# Nanobody design against an ArnR1-like winged helix-turn-helix protein

This site asks a binder to cover hydrophobic helical surface while accommodating charges of both signs and an adjoining terminal loop. The target is an ArnR1-like winged helix-turn-helix domain-containing protein from the TACK group, and the binder is a nanobody. All structures and binding effects described here are computed, with none measured.

Target sequence: MTQKRSRLEIYLDVLRAIRKGVNKPTRIMYKTNLSWKPLQEILESMTSQEIIKKIEVNKRKKYVITEKGLNVLRYFEEMMELINIEH

Starting nanobody: QVQLVESGGGLVQAGGSLRLSCTASGYPFDFLALAWYRQAPGKERELVAAITTSGRTNYADSVKGRFTISRDNTKNTVSLQMDSLKPEDTAVYYCNALGVGLAGAKRLVFWGQGTQVTVSS

Structure prediction before any mutation:
């Protein structure tokens, strides 16, 4: 449960979970404290942007992070920490 | 097209106050980190204050305790409250935004055209 997550922080929480190998939608829901519909919207957005890739293993869908997704995550994390606010 | 429009500059006597405002359009505002920079004649542009997407702030030492940066995500604005103004604060103030290009996975930087702040003694 988050106290006041921004929309970006929620987006990053989902992407971080997937990077760590939490790849099933129901487990992502639990790890990120999201309800089903908001999570589905985020996953569809990330998939359409090729930040994550949906794969099917044994008739179950799973998500994996792409190289683009790793770069996106790095840049957002830098912005969140103030360490890269530049001229 | 991302656009940043500053307002609120002007002439004020030393010790006075001004509030700068910057409205962003063309990019999801809650995905932007925002900052104010300033540039005095003959000097390099310098950071004044910054605010992250989560609301954490950073200030130049020369303005700490006098300036306050804030953001209003419902109005897509970032503001700089400037109190106890000094002649040394005279400069053109620029709104700055940092974003991430999702299609290209790259850092994006946007600048406003600037607003003049003049502090007379």
């Amino acid at each position: 449960m988050t106290q006041k997550r921004s929309r970006l922080e929620i987006y990053l929480d989902v992407l971080r979970a997937i990077r760590k190998g939490v790849n099933k939608p129901t487990r992502i829901m639990y790890k990120t404290n999201l309800s089903w519909k908001p999570l589905q919207e985020i996953l569809e957005s990330m998939t359409s942007q090729e930040i994550i890739k949906k794969i099917e293993v044994n008739k179950r869908k799973k998500y994996v992070i792409t190289e683009k997704g790793l770069n996106v995550l790095r840049y957002f994390e830098e912005m969140m920490e103030l360490i890269n606010i530049e001229h | 097209q991302v656009q940043l429009v500053e307002s609120g500059g002007g002439l004020v006597q030393a010790g006075g106050s001004l509030r700068l405002s910057c409205t962003a359009s063309g990019y999801p505002f809650d995905f932007l980190a925002l900052a104010w920079y300033r540039q005095a004649p003959g000097k390099e542009r310098e950071l004044v204050a910054a605010i992250t997407t989560s609301g954490r702030t950073n200030y130049a030492d020369s303005v700490k305790g006098r300036f306050t940066i804030s953001r209003d995500n419902t109005k897509n604005t970032v503001s700089l409250q400037m109190d106890s103004l000094k002649p040394e604060d005279t400069a053109v103030y620029y709104c700055n935004a940092l974003g991430v290009g999702l299609a290209g996975a790259k850092r994006l930087v946007f600048w406003g055209q600037g607003t003049q702040v003049t502090v007379s003694s």

Numbering is sequential along each chain. Every step alters the reference, meaning the best design so far. Residues belong to the binder unless assigned to the target.

## CDR contacts along the helices and tail

Step 1 changes A to H at position 103 in CDR3, where the backbone hydrogen-bonds to target K68. The variant is expected to be a weaker binder. It has no reliable placement, perhaps because a ring crowds this close approach.

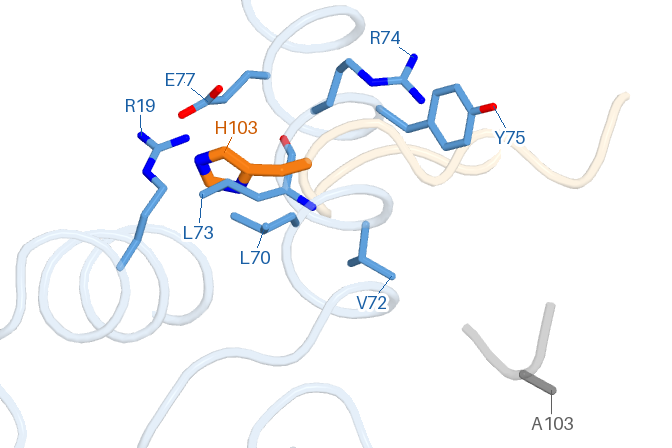
A to H at 103, overlaid on the earlier pose near target V72, R74 and Y75, with the old side chain gray, the new orange and target residues blue. Only one of the repeated predictions is pictured each time, with dashes for its possible hydrogen bonds; the discussion ignores those that don't recur across predictions.

Step 2 combines L to I at position 32 with L to P at position 98. L32 in CDR1 has no consistent target contact, while L98 in CDR3 grazes target M79. The modelled interface deteriorates. The binding geometry becomes uncertain, and this pairing cannot show which substitution is responsible.

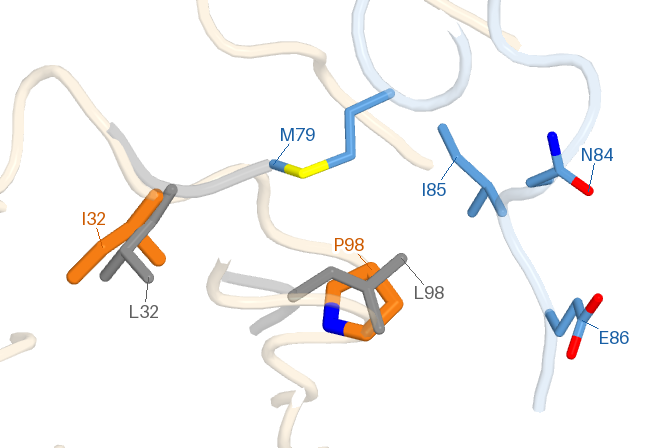
L to P at 98 and L to I at 32, overlaid on the earlier pose near target M79 and I85.

Step 3 takes L to P at position 98 alone, replacing the leucine that brushes target M79. This too is inferior by the score. No dependable pose emerges; proline may distort the base of CDR3 by restricting the backbone and removing its amide hydrogen.

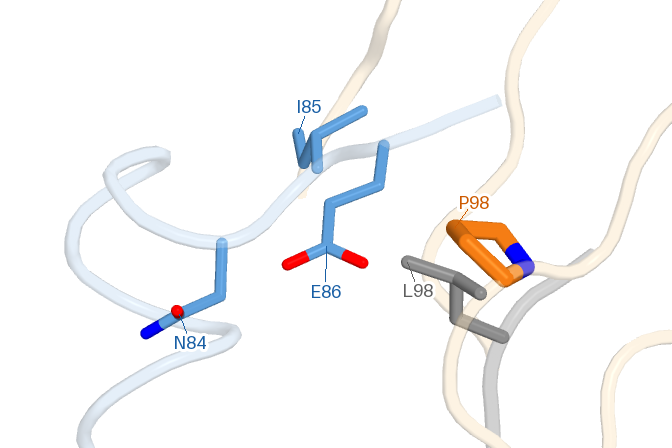
L to P at 98, overlaid on the earlier pose beside target N84, I85 and E86.

In CDR2, A50 rests against target I85. Step 4 changes A to Q at position 50, which is expected to reduce affinity. The complex is poorly defined, plausibly because a longer, polar side chain suits this hydrophobic contact badly.

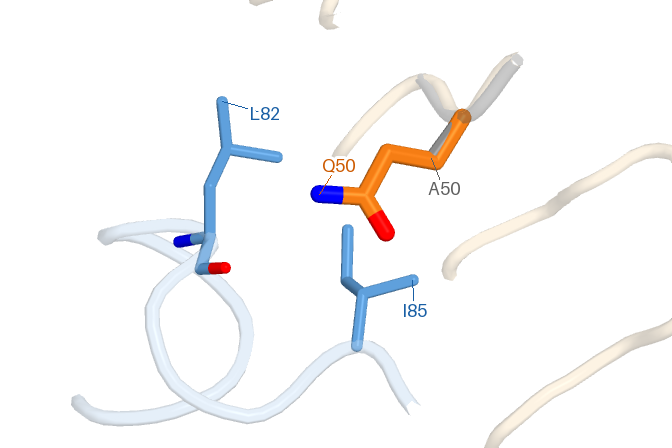
A to Q at 50, overlaid on the earlier pose near target L82 and I85.

Step 5 substitutes D to F at position 30 in CDR1, where aspartate lies against target R7 and forms a salt bridge with it. The modelled interface deteriorates. Placement is unreliable, and the loss of the charge pair is a likely cause.

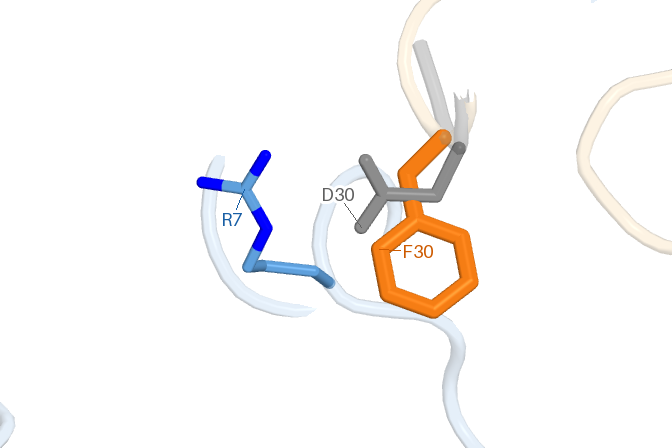
D to F at 30, overlaid on the earlier pose beside target R7.

Step 6 pairs D to Q at position 30 with L to K at position 98, altering the partner of target R7 and the light contact with target M79. A weaker binder is expected. The pose is again unresolved. Neutral glutamine cannot supply the salt bridge, although the lysine may also contribute.

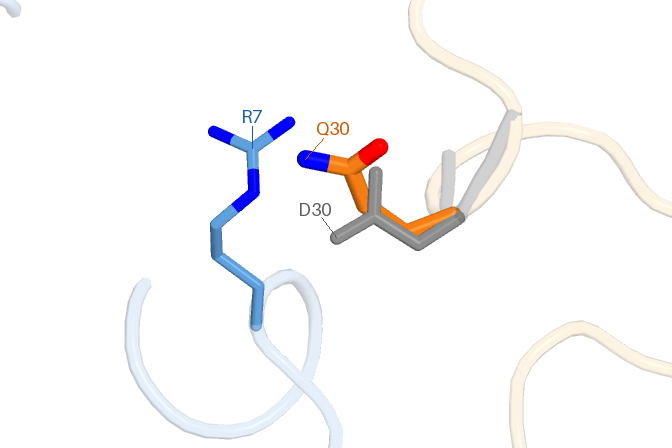
D to Q at 30, overlaid on the earlier pose beside target R7.

Step 7 makes R to G at position 56 in CDR2 and A to F at position 103. R56 skims target M80, and A103 hydrogen-bonds through its backbone to target K68. The pair is inferior by the score. No trustworthy arrangement results, which fits crowding at 103 without excluding an effect of the glycine.

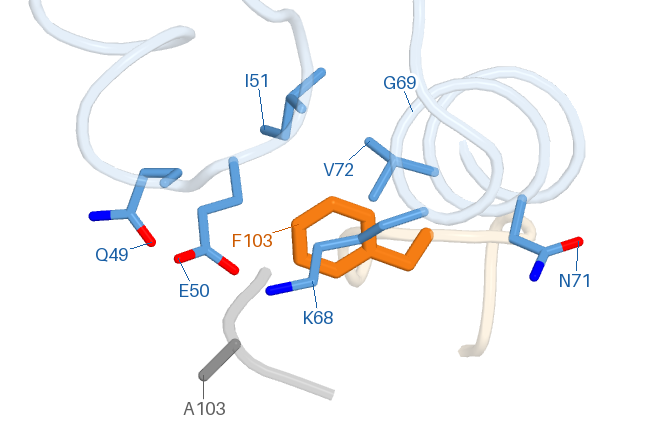
A to F at 103, overlaid on the earlier pose near target I51, K68 and V72.

## The face around target Y75 and M79

Step 8 changes K to L at position 106, a CDR3 site in marginal contact with target Y75. The substitution is expected to reduce affinity. The variant has no settled pose; this probably exposed position may prefer a polar side chain.

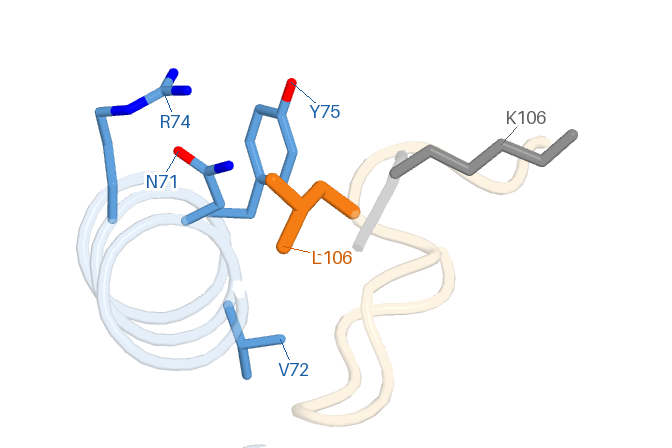
K to L at 106, overlaid on the earlier pose near target R74 and Y75.

R107 in CDR3 forms a salt bridge with target E78. With R to K at position 107, step 9 is about level by the score, and the reference stays. Lysine keeps the bridge and lies against target Y75 and M79. N58 gains contact with target I85, while D30 loses its packing against target R7. Either positive side chain appears adequate.

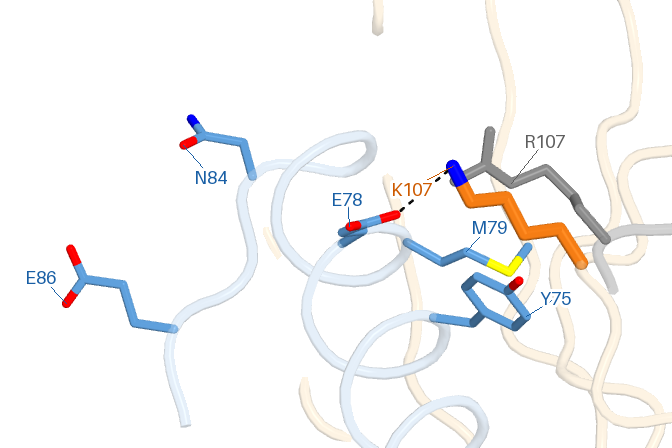
R to K at 107, with target Y75, E78 and M79.

Step 10 tries K to E at position 106, replacing the lysine at the edge of target Y75. The modelled interface improves, and this variant becomes the reference. Glutamate also only grazes that tyrosine, but L102 gains a backbone hydrogen bond to target K68. A negative charge may suit the vicinity of target K68 and R74, though no direct salt bridge supports this idea.

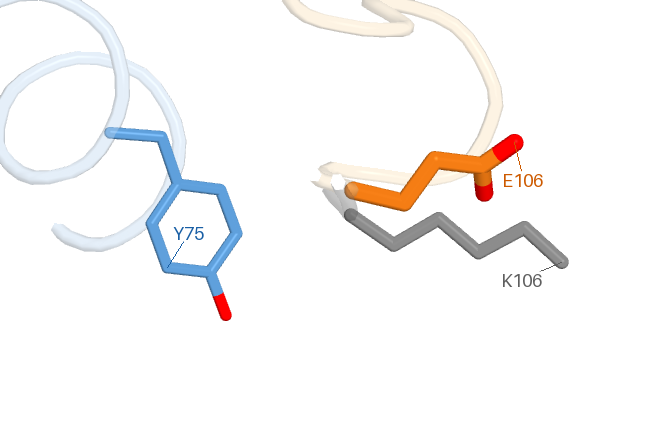
K to E at 106, with target Y75.

Step 11 introduces G to I at position 99, where the CDR3 glycine lightly touches target M79. The design is expected to be a much weaker binder. It cannot be placed reliably, suggesting that the loop needs glycine's small size or backbone freedom.

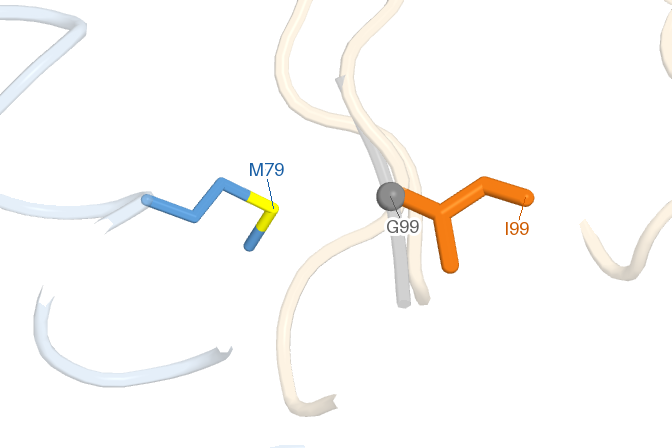
G to I at 99, overlaid on the earlier pose beside target M79.

## The target's C-terminal tail

Step 12 combines N to K at position 58 with L to R at position 98. In the reference, N58 in CDR2 brushes target I83 and N84, and L98 packs against target M79 and I83. The pair is expected to enhance affinity greatly, and both substitutions are carried forward.

K58 now meets target L82, while R98 lies against target I85 and hydrogen-bonds to the backbone of target I85 and H87. Elsewhere, L47 contacts target I85, T52 contacts target L82 and R56 bonds to the backbone of target M80, although F31 loses target Y11. A better-held tail probably explains the gain, but this step cannot divide the credit.

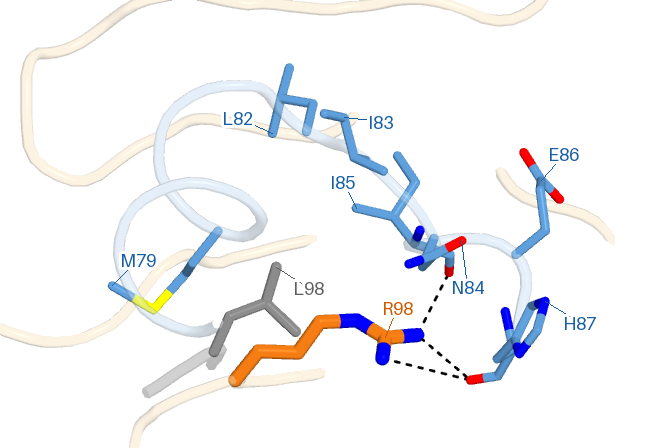
L to R at 98, with target M79, I85 and H87.

Step 13 makes R to M at position 98 and E to R at position 106. R98 bonds to the target's tail backbone, and E106 skims target Y75. The result is inferior by the score. Methionine packs against target M79 and I85 without those hydrogen bonds, R106 remains peripheral, and A50 gains contact with target I85. The lost bonds, the charge reversal or both could be responsible.

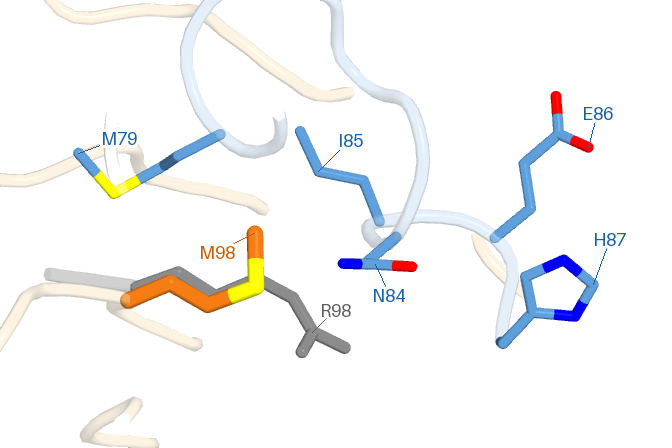
R to M at 98, with target M79, I85 and H87.

Step 14 changes only R to S at position 98, replacing the arginine that holds target I85 and H87. The modelled interface deteriorates sharply. Serine contacts only target M79. Y37 and L47 lose their hold on target I85, and R56 its bond to target M80, despite D30 and F31 regaining contact with target R7 and Y11, respectively. Arginine's reach and hydrogen-bond donors therefore seem to organize the tail.

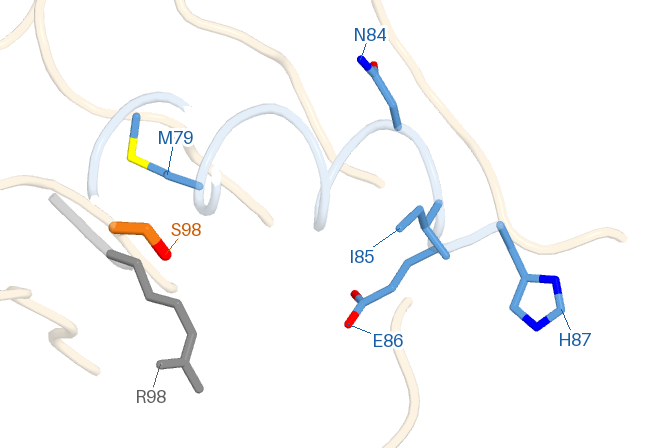
R to S at 98, with target M79, I85 and H87.

## CDR2 beside target L8 and M80

Step 15 substitutes T to P at position 53, where threonine sits against target L8. The variant is expected to be a stronger binder and becomes the reference. Proline keeps that contact and adds target M79 and M80, while F31 recovers target Y11. Its nonpolar ring likely fits this hydrophobic patch and may also steady the loop.

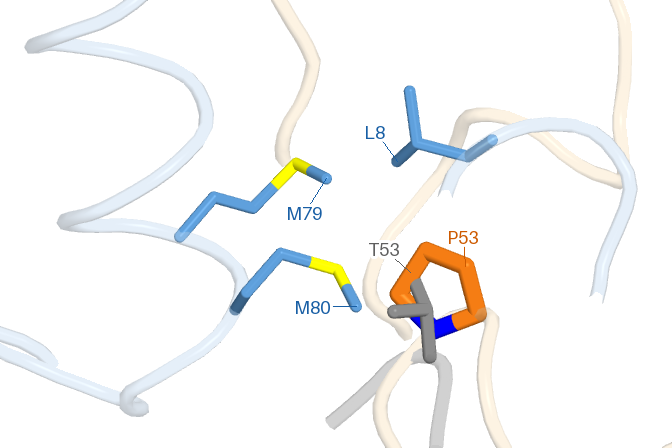
T to P at 53, with target L8, M79 and M80.

Step 16 pairs A to V at position 50 with S to T at position 54, whose old side chains meet target L82 and E9, respectively. Predicted affinity is essentially unchanged, and neither is kept. V50 retains its contact. T54 adds target M80 just as T52 loses it, which may amount to an even trade.

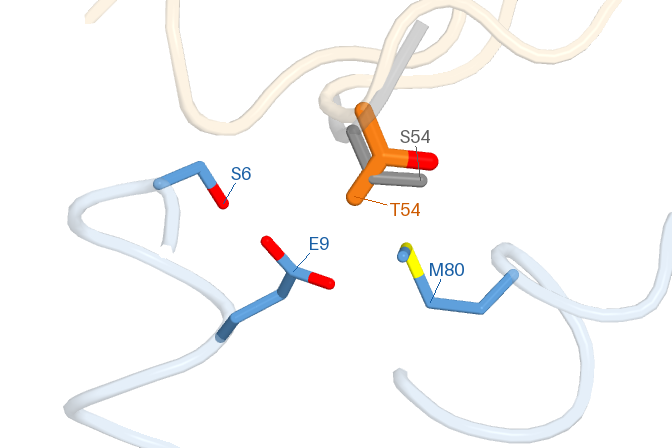
S to T at 54, with target S6, E9 and M80.

Step 17 tries S to V at position 54, again replacing the serine beside target E9. It is comparable by the score, so the reference stands. Valine touches target E9 and M80, and T52 again loses the latter. The hydroxyl at 54 appears dispensable.

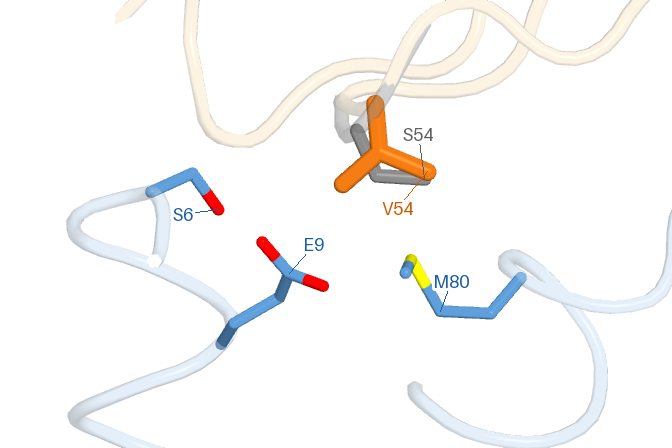
S to V at 54, with target S6, E9 and M80.

## What the predictions favor

The best design comes from step 15 and carries P53, K58, R98 and E106. It has a confidently modelled interface and is expected to be a much stronger binder than the start.

Final nanobody: QVQLVESGGGLVQAGGSLRLSCTASGYPFDFLALAWYRQAPGKERELVAAITPSGRTKYADSVKGRFTISRDNTKNTVSLQMDSLKPEDTAVYYCNARGVGLAGAERLVFWGQGTQVTVSS

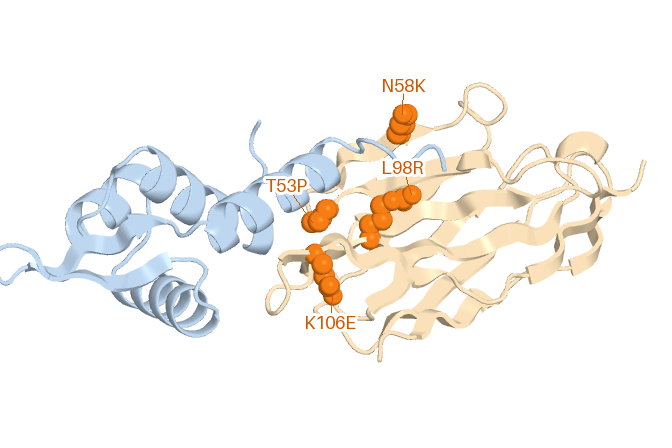
The final complex, with the target pale blue, the binder pale orange and side chains that differ from the start as orange spheres.

The predictions favor nonpolar coverage of the target's helices: F31 against target L8, Y11 and F76, P53 against target L8, M79 and M80, and V100 and L102 around target V72 and F76. Charged partners flank this core, with D30 paired to target R7, R56 to target E81, K58 to target E86 and R107 to target E78. Lysine serves about equally at 107, and glutamate is preferred at 106.

At the tail, they favor arginine at 98, supported by framework Y37 and L47 around target I85. In the final model R98 packs against that residue, but its earlier hydrogen bonds are not seen, so those particular bonds are uncertain.

The models favor glycine at 99 and alanine at 103, where the backbone joins that of L102 in bonding to target K68. Positions 50 and 54 tolerate modest enlargement without gain. They disfavor removing the acid at 30, glutamine at 50, proline or serine at 98, isoleucine at 99, rings at 103 and leucine at 106.